Side-chain replacements in an antibody Fv against a globin

The target is a globin from Alphaproteobacteria: MSDETITLYEAIGGDATVKALTRRFYELMDTLPEAAHCRAVHPPDLSGSEEKFYDYMTGYLGGPPIYMQKRGHPMLRRRHFVAEIGPLERDEWLLCFRRALDETVAHRKLRELIWPPIEKLAFHMQNKE

The starting Fv, with each chain numbered sequentially, is: VH: QVQLQQSGPRLVRPSQTLSLTCAISGDSLYAGMTYWSWIRQSPSRGLEWLGRTYPMLDGADDYAVSVKSRITVNPDTSRNQFTLQLNSVTPEDTALYYCARIDLARRVGAYDFDYWGQGTLVTVSS VL: QSALTQPASVSGSPGQSITISCTGTSSDIGGNDYVSWYQQHPDKAPKVLLYEVSPRPSGVSSRFSGSKSGNTASLTISGLQAEDQADYHCSSLANSHTWVFGGGTKLTVL

In silico complex, binder last:
Amino acid sequence: MSDETITLYEAIGGDATVKALTRRFYELMDTLPEAAHCRAVHPPDLSGSEEKFYDYMTGYLGGPPIYMQKRGHPMLRRRHFVAEIGPLERDEWLLCFRRALDETVAHRKLRELIWPPIEKLAFHMQNKE
Amino acid sequence: QVQLQQSGPRLVRPSQTLSLTCAISGDSLYAGMTYWSWIRQSPSRGLEWLGRTYPMLDGADDYAVSVKSRITVNPDTSRNQFTLQLNSVTPEDTALYYCARIDLARRVGAYDFDYWGQGTLVTVSS
Amino acid sequence: QSALTQPASVSGSPGQSITISCTGTSSDIGGNDYVSWYQQHPDKAPKVLLYEVSPRPSGVSSRFSGSKSGNTASLTISGLQAEDQADYHCSSLANSHTWVFGGGTKLTVL
């Protein structure tokens, strides 16, 4: 098939951007007083969470399917990315993601393509406890 | 090559539940930023989007207001398929039902239904 | 009672250009650029012609073009050919998370 389009992963800047996004996301979670409830439900060492989220986001945005290759089908999102989100943790998680997205993805149109599904995900995971 | 293969009964009695299955080959149900939808078509209403599931987002479903109280779209990741369940059907639910995909991850700005199932004509009649 | 309004039918002769309109509201066509057009031949599933108002998927002829102004999107078919005789449907993202379709337009090539 002739491919005349690019992936969202490529459009935002590929691997370098996804690494920056996921790194910044967890830096904000670790340091913002406004994210204290979200921080509290994560392990003391965020590096494992960051690695899993980087792998997930890479495939989610249309890059290499690293999460699938390492961990299989991502029915594991409840266990690995968004587990234990109540309303406070949800809103703080979204705050961290929004700021990281705004800081690392330069093009406004691309940011606004990424945000709504992520927002939906965060709200939905709240309903799972 | 992506293919969507539908299966399910073609005749359903009023007040019963309509259940259809869409099996996916050449792609993964869990593909990133991918929406899996059900759409129906009748002579009187044309194409009508019914709802969708986001398998990566586990139940982050959206449904058309017209059917919201009666519909569920369920992913089955282990079989790489998703289902439509429409409860309490009436003759007005008689239509040609399609499953269809939207893939945002590989085509920036492509909020279109790029692959469709073959269609299943469902008649609701006593 | 489709959410988007299209003319029920339109006709043209080979070689002419025709335009099909699709009118919605500020909550769909007027509120975003995620507007698509589909061609449907008899007994076939719809096939996407245009997405995001105007881009064409690979394999779709440049004779198909799209535009949008306010709450109205338009599909233009130039150099009309017999094979263009089909039903045409517009769609739009609505309220950020749902989709709506037009009632469809039957194009007859005379």

Every structure described here, and every gain or loss in binding, is computed rather than measured.

After heavy-chain Y30W + light-chain S58F, how well is this Fv predicted to bind? Probably less well than before, so the starting design remains the parent sequence. Heavy-chain Y30, in CDR-H1, rests against target M68 and P74, while light-chain S58, in CDR-L2, only grazes target E4. Both replacements add aromatic bulk, but the mutant cannot be placed reliably on the target, and the loss cannot be assigned to either one.

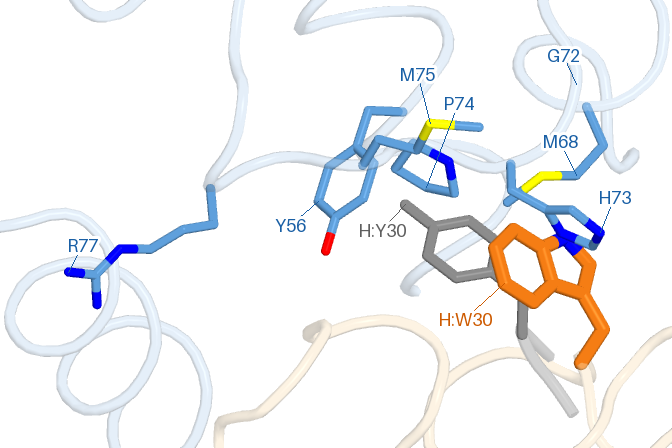
Heavy-chain Y30W near target M68, H73 and P74, with the old side chain in gray, the new one in orange and target residues in blue. In every panel, a dashed line is a polar contact in that particular model; the description keeps to bonds found in a majority of the models.

How does heavy-chain R106Y compare with the parent sequence? It is predicted to underperform by a wide margin and is dropped. The arginine, in CDR-H3, brushes the target loop at T5, I6 and T7, and the mutant has no dependable modelled complex. Such light contacts do not explain so large a loss, though a flexible, charged side chain may suit this spot better than a rigid ring.

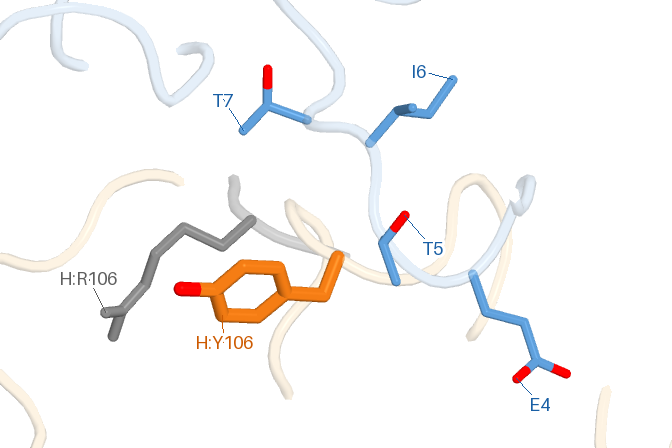
Heavy-chain R106Y beside target E4, T5, I6 and T7.

Weaker or stronger: the Fv with heavy-chain M33R? Much weaker, by prediction, and the parent sequence stands. This CDR-H1 methionine lies against target L8 and Y60. No trustworthy bound structure emerges for the mutant, but a likely difficulty is the cost of taking a charge out of water and setting it on a hydrophobic patch.

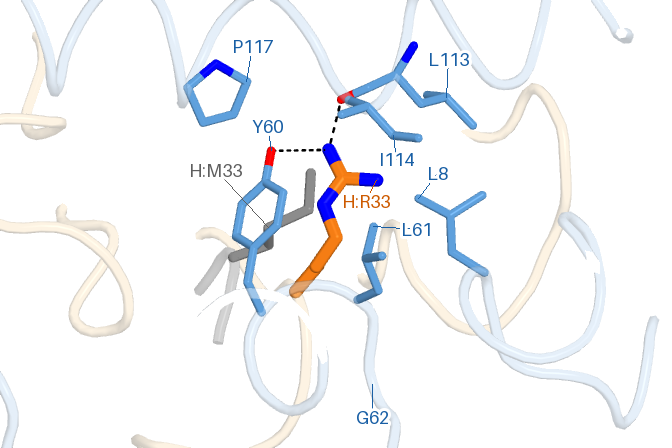
Heavy-chain M33R among target L8, Y60, L61, L113 and P117.

Is heavy-chain D61E expected to strengthen binding? Yes, likely, and this mutant becomes the parent sequence. The CDR-H2 aspartate hardly reaches target K120, whereas with glutamate there is a backbone hydrogen bond to it. Elsewhere, heavy-chain M56 and L57 gain contact with target P74 and Y60 respectively, and heavy-chain V108 pairs its backbone with that of target I6. Since the charge is unchanged, the benefit may come from a subtle resettling of the interface.

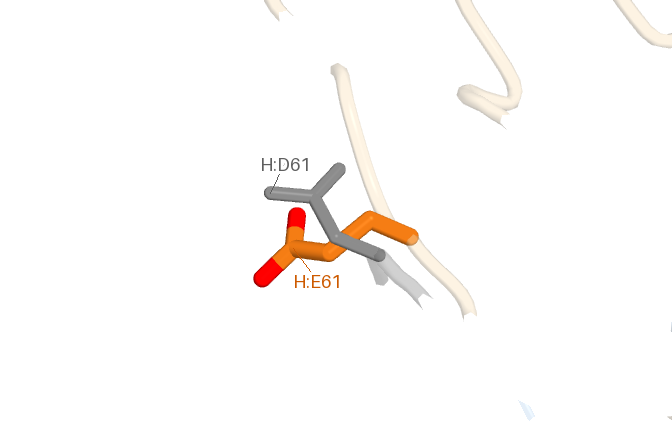
Heavy-chain D61E, with no target residue near enough to be drawn.

Up, down, or flat: predicted binding after heavy-chain Y54E + A60I? Up, and both CDR-H2 replacements join the parent sequence. Heavy-chain Y54 leans on target K120 beforehand, while the glutamate lies against target Y60 and hydrogen-bonds to it, a natural pairing for a carboxylate and a tyrosine. The isoleucine keeps alanine's partners, target K120 and H124, and offers them more nonpolar surface. Nearby, heavy-chain M56 trades target P74 for G59, and heavy-chain D58 exchanges a backbone hydrogen bond to target H124 for a side-chain one. Light-chain Y34 eases off target L113. Either replacement, or both, could account for the gain.

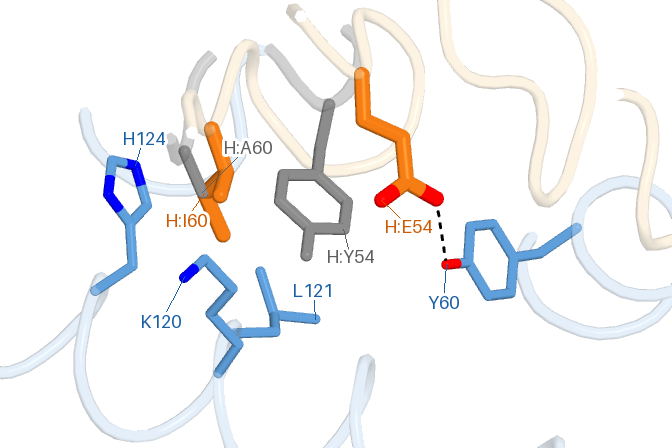
Heavy-chain Y54E + A60I with target Y60, K120, L121 and H124.

After heavy-chain I60L + L104F, how well is the Fv expected to bind? Probably less well than before, so neither is kept. Leucine at heavy-chain 60 meets target K120 and H124 just as isoleucine does. In CDR-H3, heavy-chain L104 skims target L8, and the phenylalanine settles against target L113. These contacts give no clear reason for the decline.

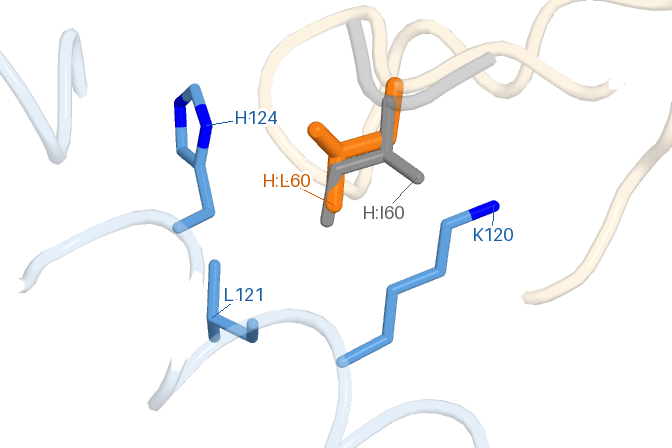
Heavy-chain I60L next to target K120, L121 and H124.

How does heavy-chain M33F + L57F fare against the parent sequence? It is predicted to fall far short and is set aside. In the parent sequence, heavy-chain M33 touches target L8 and Y60 and shares a backbone hydrogen bond with the latter, while heavy-chain L57, in CDR-H2, nestles among target Y60, P117 and L121. The mutant yields no reliable complex. Both positions stay hydrophobic, which suggests that the size or stiffness of at least one ring is the trouble.

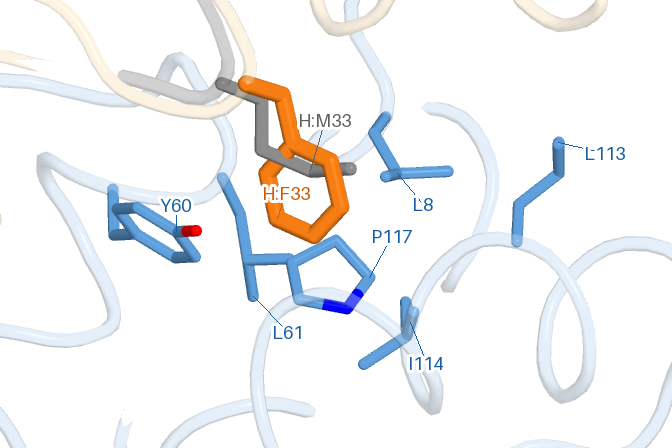
Heavy-chain M33F among target L8, Y60, L113 and P117.

Weaker or stronger: the Fv with light-chain S58Y + S96R? Stronger, as modelled, and the pair is carried forward. Where light-chain S58 only grazes target E4, the tyrosine makes a backbone hydrogen bond to it and lies against target S2. Light-chain S96, in CDR-L3, has no lasting partner, but arginine reaches target P116 and forms a salt bridge with target E119. Heavy-chain R106 loses its packing against target T7. Longer side chains seem to pay off by reaching surface that serine cannot, although their separate shares are unknown.

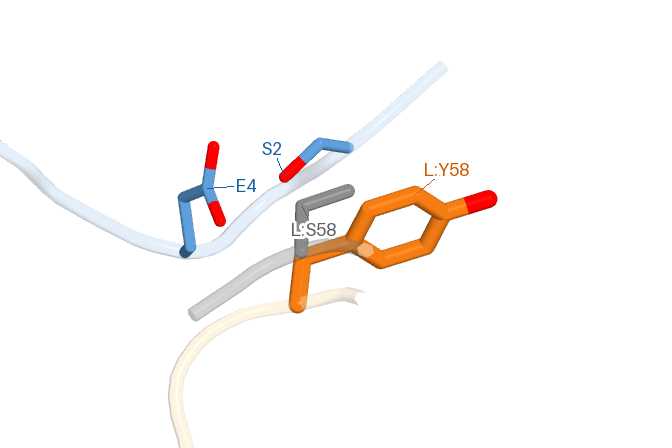
Light-chain S58Y beside target S2 and E4.

Is heavy-chain L57W + A105M likely to strengthen binding? No, it is predicted to weaken it greatly, and the parent sequence is unchanged. The tryptophan retains leucine's partners, adds target Y56 and I118, and hydrogen-bonds to the backbone of target P117. The CDR-H3 methionine keeps alanine's backbone bond with target L8 and adds contact with target L61 and G62. However, heavy-chain M33 loses its backbone bond with target Y60 as it picks up target P117, and heavy-chain V108 leaves target T7. The added bulk may be pushing neighbors out of more valuable positions.

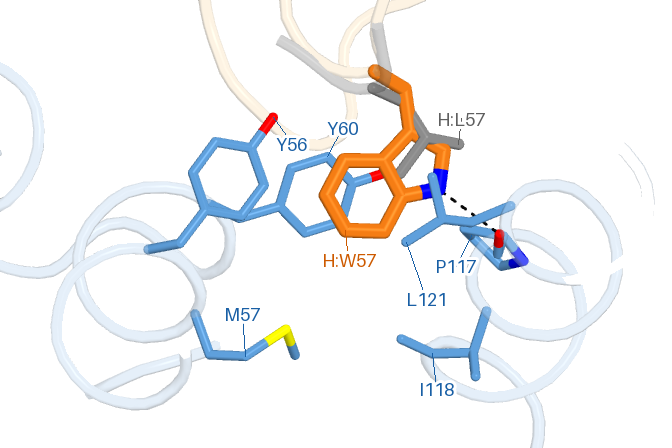
Heavy-chain L57W among target Y56, Y60, P117, I118 and L121.

Up, down, or flat: computed binding after heavy-chain M33R + E54I? Far down, so both are discarded. The arginine keeps methionine's hold on target Y60, touches target P117, and adds hydrogen bonds to target Y60 and the backbone of target L113. Yet it gives up target L8 and finds no acidic partner. The isoleucine loses glutamate's contacts with target Y60 and gains nothing steady. New contacts from light-chain Y34 to target L113 and light-chain H97 to target K120 do not compensate. Since heavy-chain M33R is very costly alone, it probably contributes here too.

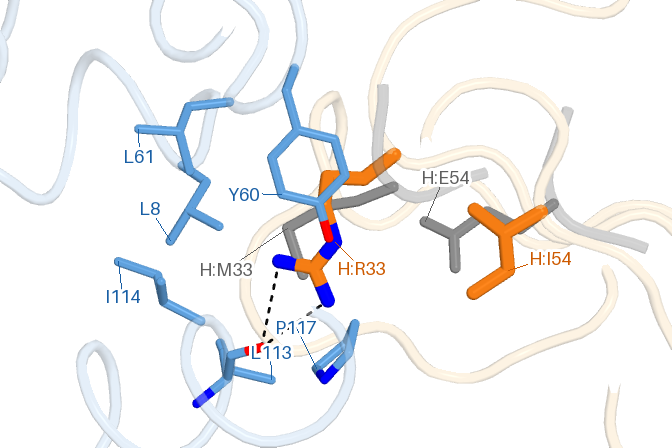
Heavy-chain M33R + E54I with target L8, Y60, L113 and P117.

After heavy-chain M56P + R106T, how well is the Fv predicted to bind? Far less well than the parent sequence, which stays. Heavy-chain M56, in CDR-H2, covers target Y56, G59 and Y60 and makes a backbone hydrogen bond to target Y56, while heavy-chain R106 makes one to target T5. The mutant's placement is too uncertain to read. Proline lacks an amide hydrogen and restricts a loop's shape, and threonine is short and uncharged, so either could disturb these contacts.

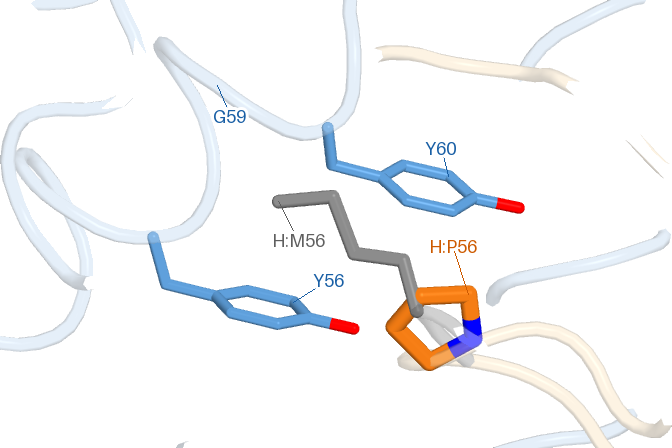
Heavy-chain M56P, laid onto the parent sequence's bound structure, near target Y56, G59 and Y60.

How does heavy-chain G32Q + light-chain E52Q compare with the parent sequence? It is expected to underperform badly and is not retained. Heavy-chain G32, in CDR-H1, just reaches target G59 and Y60, and light-chain E52, in CDR-L2, forms a salt bridge with target K109. With no credible complex for the mutant, the cause is open: there may be no room for a side chain at the glycine, and a neutral amide cannot preserve the charge pair.

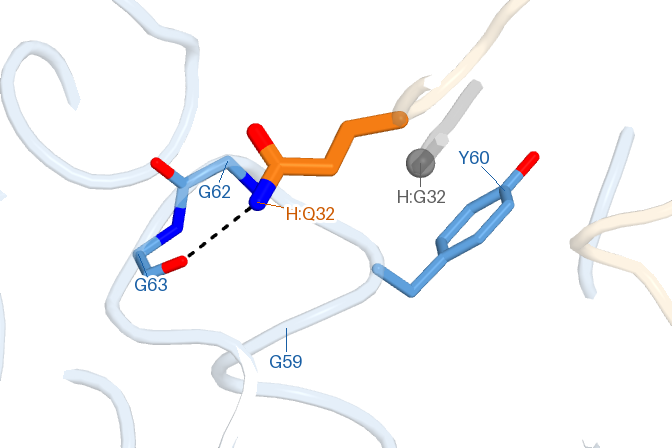
Heavy-chain G32Q beside target G59, Y60, G62 and G63.

Weaker or stronger: the Fv with heavy-chain Y30Q + light-chain Y34W? Weaker, in the prediction, so the parent sequence holds. Heavy-chain Y30 spans target M68, H73 and P74, and glutamine lets go of the proline. In CDR-L1, tryptophan turns a glancing touch on target L113 into firm contact. Aromatic rings sit well against proline, so that loss may outweigh the gain, though neither replacement is tested alone.

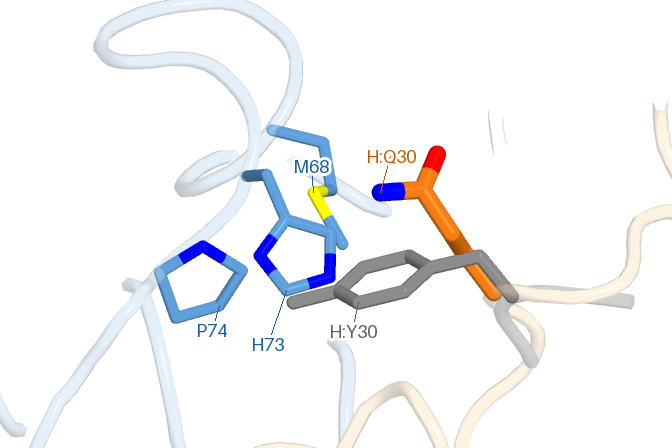
Heavy-chain Y30Q with target M68, H73 and P74.

Is heavy-chain R106F + light-chain Y34V likely to strengthen binding? No, predicted binding is much weaker, and the mutant is dropped. The arginine has its backbone hydrogen bond to target T5 and the tyrosine lightly meets target L113, but no reliable structure shows what succeeds them. The result echoes heavy-chain R106Y and suggests that a ring is unwelcome there, although the smaller valine may also matter.

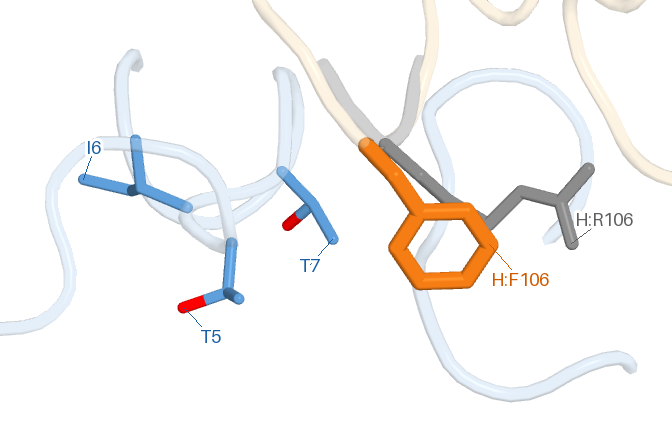
Heavy-chain R106F beside target T5, I6 and T7.

Up, down, or flat: modelled binding after heavy-chain Y30W + M56I? Sharply down, and neither is adopted. The tryptophan keeps target M68, H73 and P74 and adds a hydrogen bond to the histidine. The isoleucine retains target Y56 and Y60 but loses G59. In addition, heavy-chain E54 no longer presses on target Y60, and heavy-chain framework residue T77 parts from target H73. A wider ring, a branched side chain, or both may upset the surrounding fit.

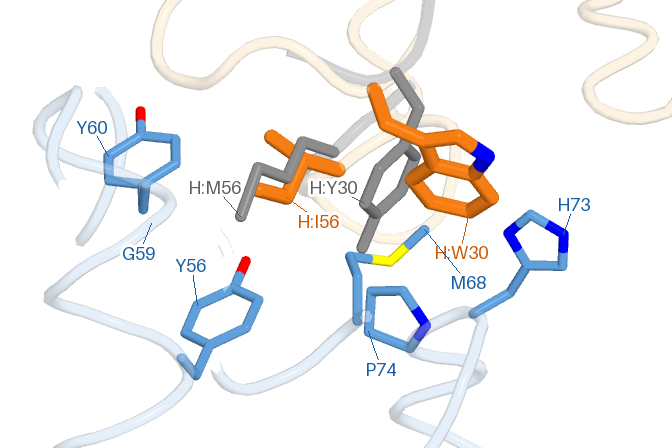
Heavy-chain Y30W + M56I with target Y56, G59, Y60, M68, H73 and P74.

The best design overall carries heavy-chain Y54E + A60I + D61E and light-chain S58Y + S96R. It has a confidently modelled interface and is predicted to bind far better than the start. Its sequence is: VH: QVQLQQSGPRLVRPSQTLSLTCAISGDSLYAGMTYWSWIRQSPSRGLEWLGRTEPMLDGIEDYAVSVKSRITVNPDTSRNQFTLQLNSVTPEDTALYYCARIDLARRVGAYDFDYWGQGTLVTVSS VL: QSALTQPASVSGSPGQSITISCTGTSSDIGGNDYVSWYQQHPDKAPKVLLYEVSPRPYGVSSRFSGSKSGNTASLTISGLQAEDQADYHCSSLANRHTWVFGGGTKLTVL

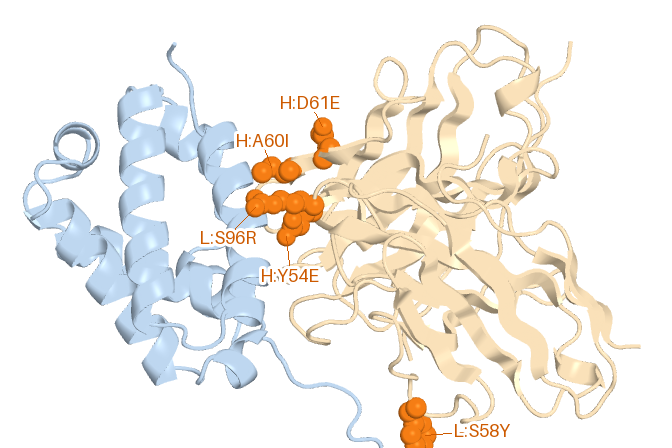
The final complex, with the target in pale blue, the Fv in pale orange and side chains that differ from the start as orange spheres.

What, then, does this globin want from a binder? The predictions favor medium-sized hydrophobic side chains around target Y60, namely heavy-chain M33, M56 and L57, with heavy-chain E54 as a hydrogen-bonding partner. They favor tyrosine at heavy-chain 30 against target M68, H73 and P74. Around target K120 and H124, the preferred set is nonpolar heavy-chain I60 among acidic D58, E61 and D62, the last supplying the salt bridge. Glutamate at heavy-chain 61 is the only gain shown in isolation, though it keeps no firm contact in the final complex. Heavy-chain A105, R106 and V108 hold the target stretch from T5 to L8 through backbone bonds and nonpolar contact, and heavy-chain Y111 covers target L113. On the light chain, the favored design pairs E52 with target K109 and R96 with target E119, and extends Y58 toward target S2 and E4.

The predictions argue most directly against arginine at heavy-chain 33 and an aromatic ring at heavy-chain 106. On the less certain evidence of paired replacements, they also discourage rings at heavy-chain 33 and 57, proline or isoleucine at heavy-chain 56, tryptophan or glutamine at heavy-chain 30, and enlarging heavy-chain G32 while neutralizing light-chain E52. Extra contacts accompany a predicted gain where short side chains leave target surface unused, but they are a poor guide where new bulk displaces an established fit.